The target is a DUF4258 domain-containing protein from the FCB group.

Target sequence, whose residues carry no prefix below: MQNRLKLRRHAHERRFKRDIRRDEIREVLENGEVIEERPEATPFPKYTMLGWTRYGSRPLHVVAADDEEKDVTYVLTVYEPDPDLWTDDFREKRD

Starting antibody Fv, numbered sequentially along its heavy (H:) and light (L:) chains: VH: QVQLQQSGPELVRPGASVKMSCKASGYTFTKHSIHWVKQRPGQALEWIGMIVVSIEITTLNQKFRGKATLNVDKSSNTAYMQLSSLTSEDSAVYYCARRDRAIFYWGQGTTLTVSS VL: DIQMTQSPASLSASVGETVTITCRASENIYNKLTWYQQKQGKSPQLLVYNANNLLEGVPSRFSGSGSGTQFSLKINSLQPEDFGGYFCQHNLYPPLTFGGGTKLEVK

Predicted starting complex, target first:
Amino acid sequence: MQNRLKLRRHAHERRFKRDIRRDEIREVLENGEVIEERPEATPFPKYTMLGWTRYGSRPLHVVAADDEEKDVTYVLTVYEPDPDLWTDDFREKRD
Amino acid sequence: QVQLQQSGPELVRPGASVKMSCKASGYTFTKHSIHWVKQRPGQALEWIGMIVVSIEITTLNQKFRGKATLNVDKSSNTAYMQLSSLTSEDSAVYYCARRDRAIFYWGQGTTLTVSS
Amino acid sequence: DIQMTQSPASLSASVGETVTITCRASENIYNKLTWYQQKQGKSPQLLVYNANNLLEGVPSRFSGSGSGTQFSLKINSLQPEDFGGYFCQHNLYPPLTFGGGTKLEVK
């Protein structure tokens, strides 16, 4: 991925204070799987990607929106999902 | 009810490999991870690793990298762990466990004895 | 990796006494701490999850407390069936390490 990443001011989830590095975010965006889409979101469609960093030991969710005209990806939220709230593959929220 | 039925005891020679199984029932196998734990007699438990069944992604404790290999067979609801290059230090009870949030459901354990 | 330091390693007590076992995490694990009981030759049995939630069916004489890096399991008015092994485990992120264990023996 050659486009620029722009992190929203409060993109990092504060519940778990393990630092999430920019290169981890890029890895998820390049190699991850889209698990949720909001095509109606404005100004750009939003999507959530799931990826695994640190040799599969760290799942991450990255909520992003692409501005294709500017070749920029806006990172709106990034967090390590809580297994109490998500299935063990982190694709679905638990009831 | 959730059940994890582990394979029977193993007696093996040093340098060999062993493959033990963990058959799951009573839940949707692909919706949960399977974890493996080692316990030597009179010693603390050691977390070996886990496999996320649906996507077959494994995470190993670095201590067990090159020692343990984790796999699943989704069609038979069975998880496997292979231990290689066995030494007497590998003699232990090995547990599999299925995670549901913060709660783990444990198998009965498989006893491995490595002797000359 | 997160190290879990459990104390005491062994403890002698009489029926009717109250005991406390502690675990210390090497970094903040929030409330992601589980307590288990293990009888000799048996699989671990969960007592407390997420630091202070008693599993259904576990007697109310068991209680967990703490957050962050320091956690305790308290057993009020010990019963004969409470003697055995106890250990903690964190589940914040892999490796999901265990405390060294506590052997609770009848005096």

Every structure and binding outcome here is a prediction from a modeled interface, not a measurement.

## Mutant 1: Both chains

H:His32 grazes Asp88 and Arg94, H:Arg101 packs against Asp84 and the like-charged Arg94, and L:Tyr30 contacts Arg15, Phe16 and the Lys17 backbone. What happens with H:His32 to Tyr, H:Arg101 to Ser and L:Tyr30 to Asp?

Prediction: Binding is weaker, so the starting design remains the running best. No reliable pose emerges, and no single substitution can be blamed.

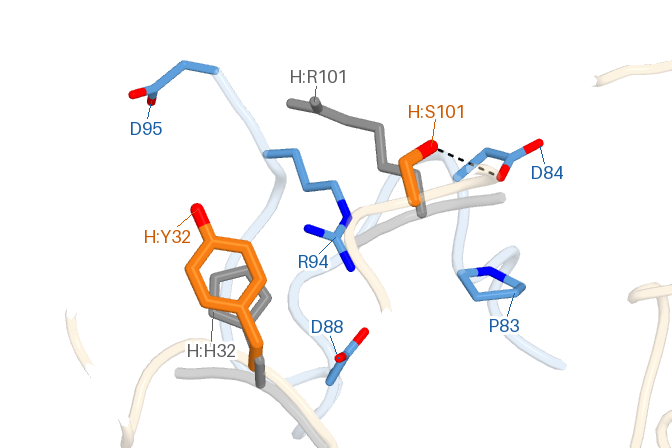
H:Arg101 to Ser and H:His32 to Tyr near Asp84, Asp88 and Arg94, with old side chains gray, new ones orange and target residues blue. Dashes in these pictures mark polar contacts in a single prediction; the description keeps to bonds found in a majority of the models.

## Mutant 2: CDR-L3

L:Tyr93 rests on Arg18, L:Pro94 brushes Ser57, and L:Pro95 has no steady contact. What do L:Tyr93 to Phe, L:Pro94 to Leu and L:Pro95 to Glu do?

Prediction: Binding is stronger, and all three substitutions carry forward. L:Phe93 packs against Arg18 and Glu80, while L:Leu94 reaches Trp52, Pro59, Pro83 and Phe90. L:Glu95 forms a salt bridge with Arg18, though it sits near Glu80. The hydrophobic packing and charge pairing probably outweigh contacts lost elsewhere in the light chain, but the credit is shared.

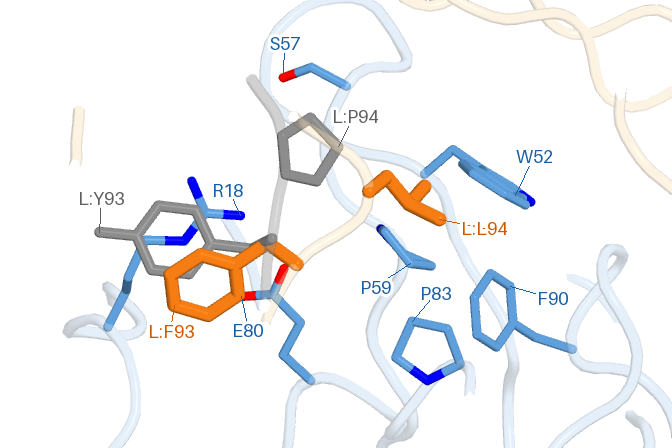
L:Pro94 to Leu and L:Tyr93 to Phe among Arg18, Trp52, Pro59, Pro83 and Phe90, with the old binder laid onto the new pose.

## Mutant 3: CDR-H3 and CDR-L3

H:Arg99 packs on Pro83, H:Ala102 hydrogen-bonds to Asp84 through its backbone, and L:Leu92 skims Pro83. How do H:Arg99 to Val, H:Ala102 to His and L:Leu92 to Phe fare?

Prediction: The mutant binds more weakly than the running best. L:Phe92 meets Phe16, but H:Val99 only grazes Asp88 and H:His102 loses the hydrogen bond. The CDR-H3 losses are a plausible cause.

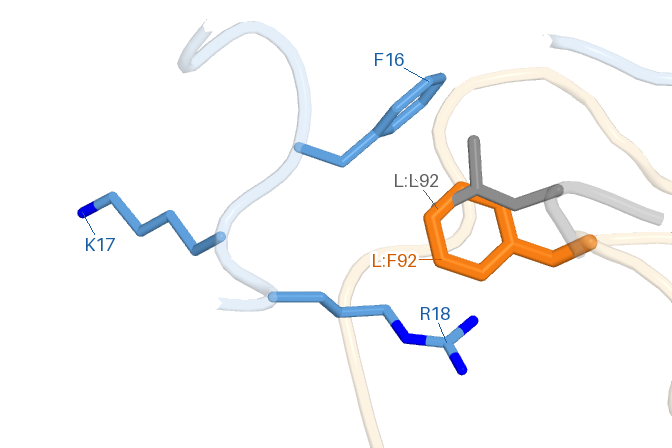
L:Leu92 to Phe beside Phe16, Lys17 and Arg18.

## Mutant 4: Size and charge

H:Ser33 packs on and hydrogen-bonds to Asp88, L:Tyr30 lies against Arg15, and L:Glu95 pairs with Arg18. What follows from H:Ser33 to Gly, L:Tyr30 to Arg and L:Glu95 to Tyr?

Prediction: Binding is about the same, and the running best stays. H:Gly33 keeps the backbone bond to Asp88, L:Tyr95 packs on Arg18, and L:Arg30 pairs with Asp82 but approaches the like-charged Arg15. Gains and losses may cancel.

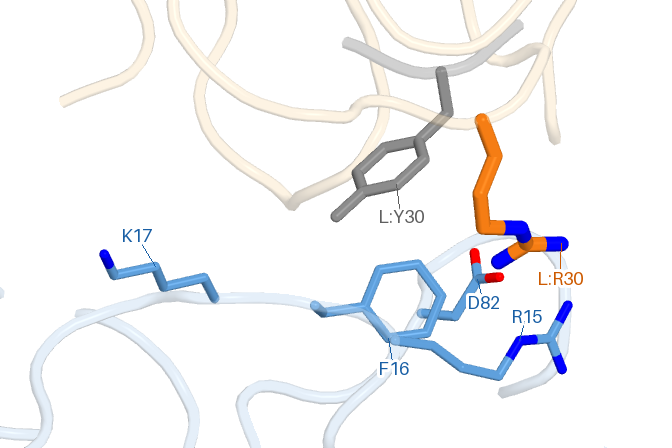
L:Tyr30 to Arg near Arg15, Phe16 and Asp82.

## Mutant 5: Around Trp52

H:His32 brushes Asp88, H:Ile55 packs on Trp52 and Asp89, and L:Leu94 sits among Trp52, Pro59, Pro83 and Phe90. What about H:His32 to Asn, H:Ile55 to Glu and L:Leu94 to Tyr?

Prediction: Binding is far weaker, and the mutant is dropped. With no dependable pose, the reason is uncertain: glutamate may be repelled by Asp89, or tyrosine may be too bulky for the leucine's site.

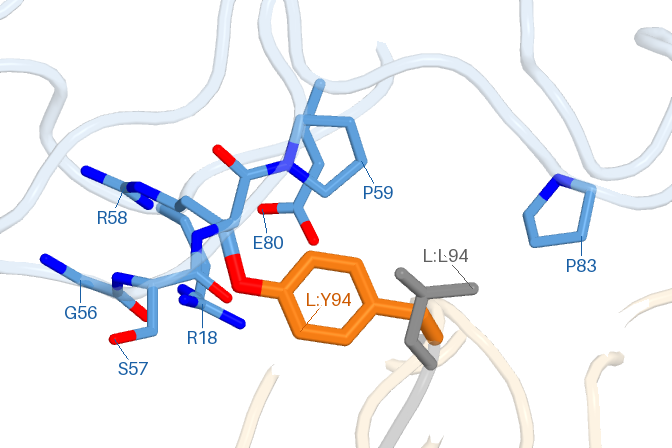
L:Leu94 to Tyr near Ser57, Pro59 and Pro83.

## Mutant 6: CDR-H1

H:His32 makes only glancing contact with Asp88. Does H:His32 to Tyr matter on its own?

Prediction: Stronger binding makes this the running best. The tyrosine also just grazes Asp88, and H:Ser54 loses a hydrogen bond to Asp89, so the contacts do not explain the gain.

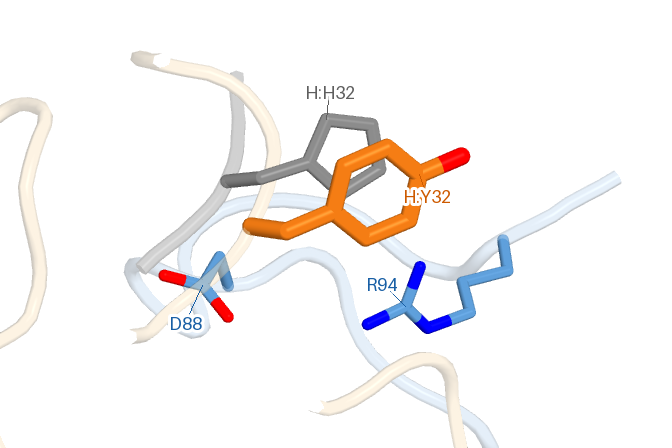
H:His32 to Tyr near Asp88 and Arg94.

## Mutant 7: A ring in CDR-H2

H:Ile55 packs against Trp52 and Asp89. What is the effect of H:Ile55 to Phe?

Prediction: Binding becomes far weaker, so isoleucine stays. The ring touches Asp89 and Arg91 but leaves Trp52, and L:Phe93 loses contact with Phe16. Shape apparently matters here as well as hydrophobicity.

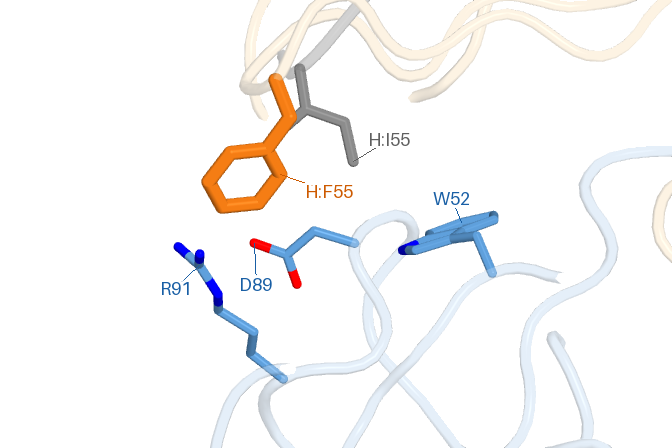
H:Ile55 to Phe with Trp52, Asp89 and Arg91.

## Mutant 8: CDR-H2 and CDR-H3

H:Ile55 contacts Trp52 and Asp89, the H:Thr58 backbone hydrogen-bonds to Ser57, and H:Arg101 lies against Asp84 and Arg94. How does the design respond to H:Ile55 to Val, H:Thr58 to Met and H:Arg101 to Asp?

Prediction: Far weaker binding rules this mutant out. No trustworthy pose is found. Valine may fall short of Trp52, or aspartate may repel Asp84, but neither is tested alone.

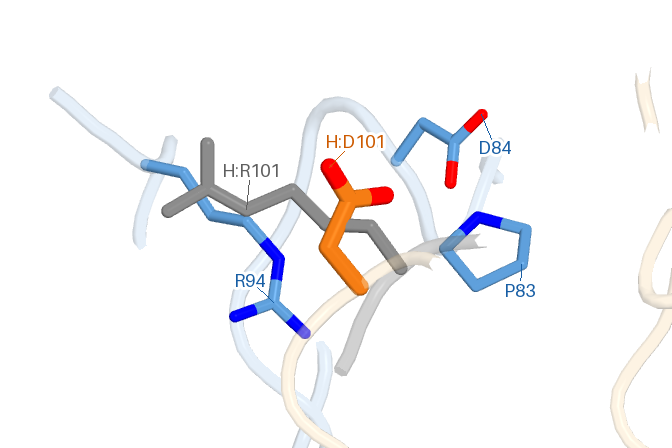
H:Arg101 to Asp near Pro83, Asp84 and Arg94.

## Mutant 9: CDR-L2

L:Asn50 just reaches Asp84. What does L:Asn50 to Asp do?

Prediction: Binding is essentially unchanged, and asparagine is retained. The new carboxylate lies near Asp84, but the contact is perhaps too peripheral for repulsion to count.

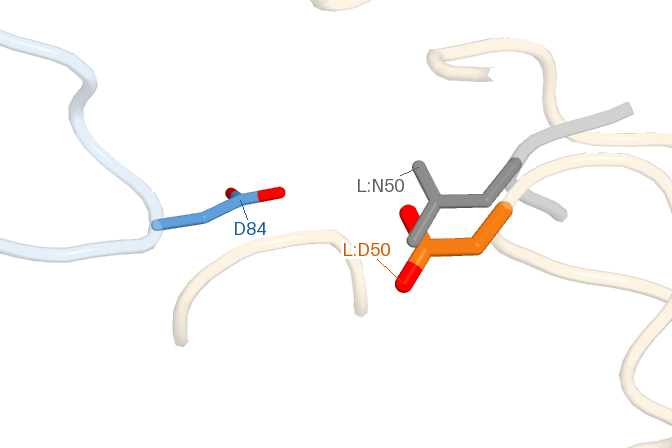
L:Asn50 to Asp beside Asp84.

## Mutant 10: An acid in CDR-H2

H:Glu56 has no lasting contact with the target. Does H:Glu56 to Asp make a difference?

Prediction: Binding stays about level, leaving the running best in place. Aspartate keeps the charge and makes no steady contact either, which probably explains the tie.

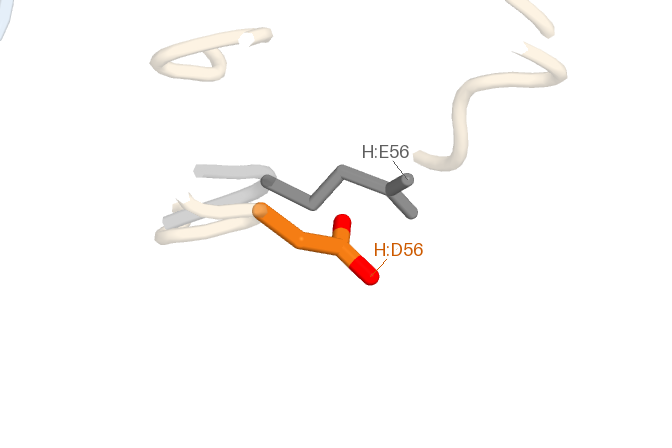
H:Glu56 to Asp, with no target residue close enough to draw.

## Mutant 11: Beside Phe16

In the running best, L:Leu92 packs on Phe16. What comes of L:Leu92 to Asp?

Prediction: Binding is weaker, so leucine stays. Aspartate finds no steady partner and the pose shifts. H:Arg99 gains a salt bridge with Asp88, but L:Tyr30 leaves Arg15 and H:Thr58 loses its bond to Ser57. A small, charged side chain likely makes a poor cover for Phe16.

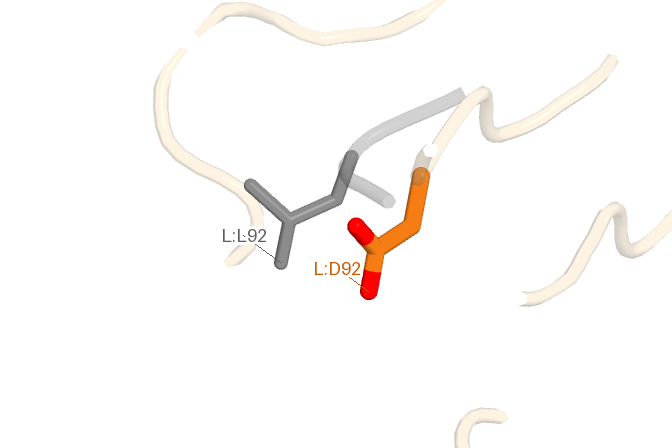
L:Leu92 to Asp, with the old binder laid onto the new pose and no target residue close enough to draw.

## Mutant 12: CDR-L1

L:Tyr30 packs on Arg15 and Phe16 and hydrogen-bonds to the Arg15 backbone. How does L:Tyr30 to Asp fare alone?

Prediction: Binding is far stronger, giving a new running best. L:Asp30 forms a salt bridge with Arg15 and still touches Phe16. L:Glu27 now packs on Lys17, and L:Asn28 bonds to the Arg15 backbone. Opposite charge probably draws the loop onto this basic stretch.

Two of mutant 1's substitutions have now helped individually. That casts suspicion on the third, H:Arg101 to Ser, although the backgrounds differ.

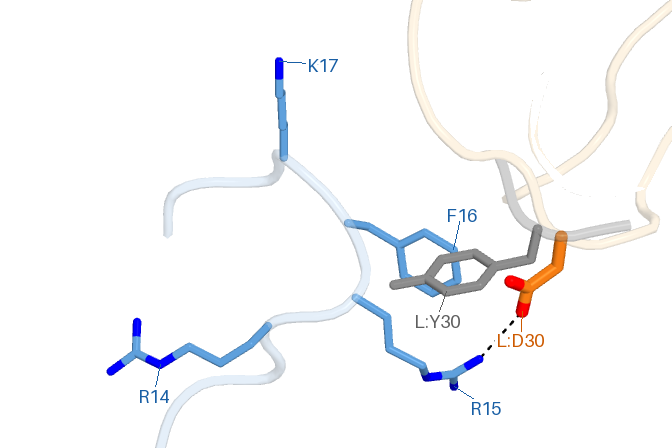
L:Tyr30 to Asp near Arg14, Arg15, Phe16 and Lys17.

## Mutant 13: An acid in CDR-L3

L:Phe93 packs against Phe16, Arg18 and Glu80. What happens with L:Phe93 to Glu?

Prediction: The result is far weaker binding, and phenylalanine is kept. Glutamate gives up the packing and sits near Glu80, while CDR-L1 loses contacts along Arg15 to Lys17. Lost packing and repulsion may both contribute.

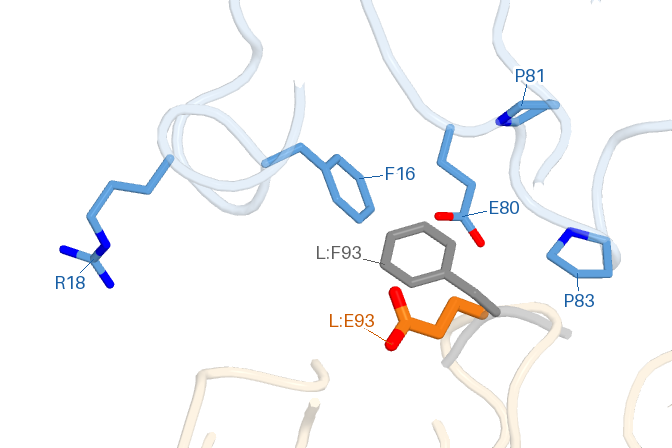
L:Phe93 to Glu among Phe16, Arg18 and Glu80.

## Mutant 14: CDR-H2 and CDR-L1

H:Val52 touches Asp89, H:Thr59 hydrogen-bonds to the Ser57 backbone, and L:Glu27 rests on Lys17. What do H:Val52 to Phe, H:Thr59 to Leu and L:Glu27 to Val bring?

Prediction: This mutant binds far more weakly and is set aside. H:Phe52 packs on Asp88 and Phe90 and H:Leu59 on Ser57, but L:Val27 has no steady partner. The hydrogen bonds from H:Thr58, H:Thr59 and L:Asn28 disappear, and the new packing seems not to compensate.

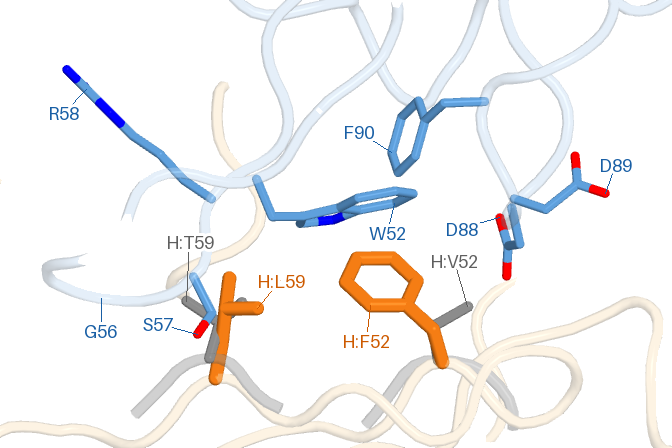
H:Val52 to Phe and H:Thr59 to Leu near Ser57, Asp88, Asp89 and Phe90.

## Mutant 15: CDR-H3

H:Arg101 packs against Asp84 and the like-charged Arg94. What is the outcome of H:Arg101 to Pro?

Prediction: Binding is much the same, so arginine remains. Proline packs on both residues without the repulsion, and H:Arg99 gains a salt bridge with Asp84, but H:Ser33 and H:Ala102 lose their hydrogen bonds. These effects may balance, and positive charge at H:101 appears dispensable.

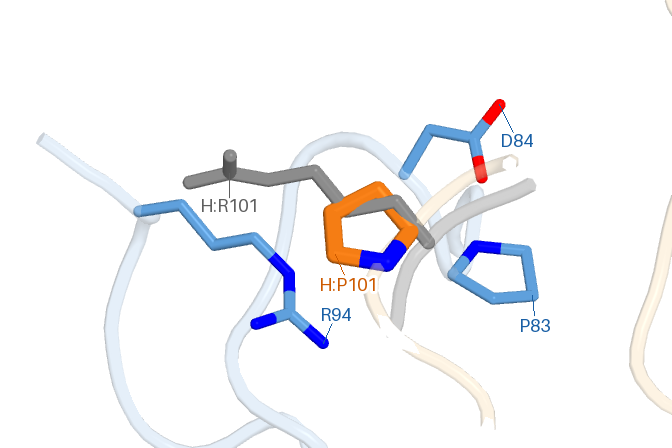
H:Arg101 to Pro near Pro83, Asp84 and Arg94.

## Mutant 16: A base in CDR-L3

L:Phe93 contacts Phe16, Arg18 and Glu80. How does L:Phe93 to Arg compare?

Prediction: Binding is far weaker, and the running best stands. Arginine packs on Glu80 but lies near Arg18, and L:Asp30 loses its salt bridge. With both charges nearby, this site seems to suit a neutral ring better than either an acid or a base.

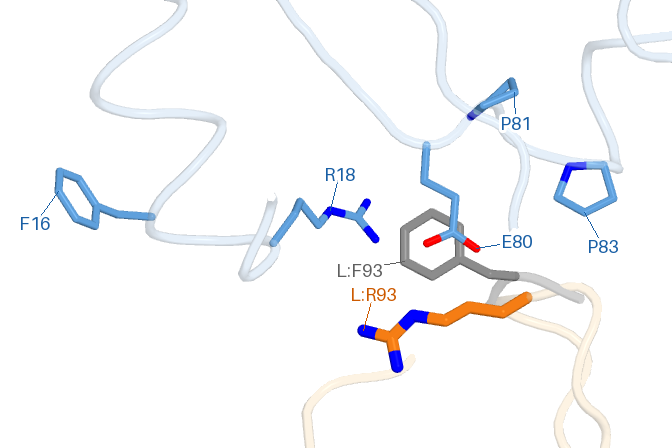
L:Phe93 to Arg among Phe16, Arg18 and Glu80.

## What the predictions favor

The overall best is mutant 12, with far stronger predicted binding than the start and a confidently modeled interface. It carries H:Tyr32, L:Asp30, L:Phe93, L:Leu94 and L:Glu95.

Final sequence: VH: QVQLQQSGPELVRPGASVKMSCKASGYTFTKYSIHWVKQRPGQALEWIGMIVVSIEITTLNQKFRGKATLNVDKSSNTAYMQLSSLTSEDSAVYYCARRDRAIFYWGQGTTLTVSS VL: DIQMTQSPASLSASVGETVTITCRASENIDNKLTWYQQKQGKSPQLLVYNANNLLEGVPSRFSGSGSGTQFSLKINSLQPEDFGGYFCQHNLFLELTFGGGTKLEVK

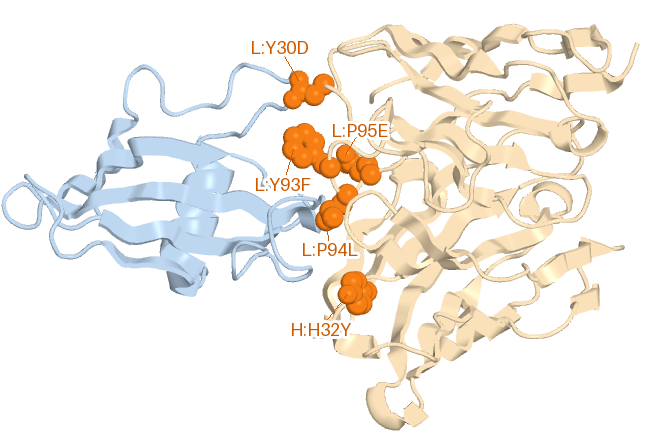
The final complex, with the target pale blue, the binder pale orange and side chains that differ from the start as orange spheres.

Along the target's Arg15 to Arg18 loop, the predictions favor an acid at L:30 facing Arg15, a hydrophobic side chain at L:92 against Phe16, and a neutral aromatic at L:93 between Arg18 and Glu80. L:Glu95 pairs with Arg18, though its separate value is untested.

Around Trp52, Pro59, Pro83 and Phe90, they favor aliphatic packing from H:Ile55 and L:Leu94, the latter judged only in combinations. Polar contacts complete the interface: H:Thr58 and H:Thr59 with Ser57, H:Ser33 with Asp88, H:Ala102 with Asp84, and L:Lys32 with Asp82 and Asp84. Tyrosine is preferred to histidine at H:32 for no evident reason, while L:50, H:56 and H:101 tolerate the single substitutions tried.

The models argue against either charge at L:93, aspartate at L:92 and phenylalanine at H:55. Less certainly, they warn against trading the hydrogen bonds to Ser57 and Asp84 for extra bulk.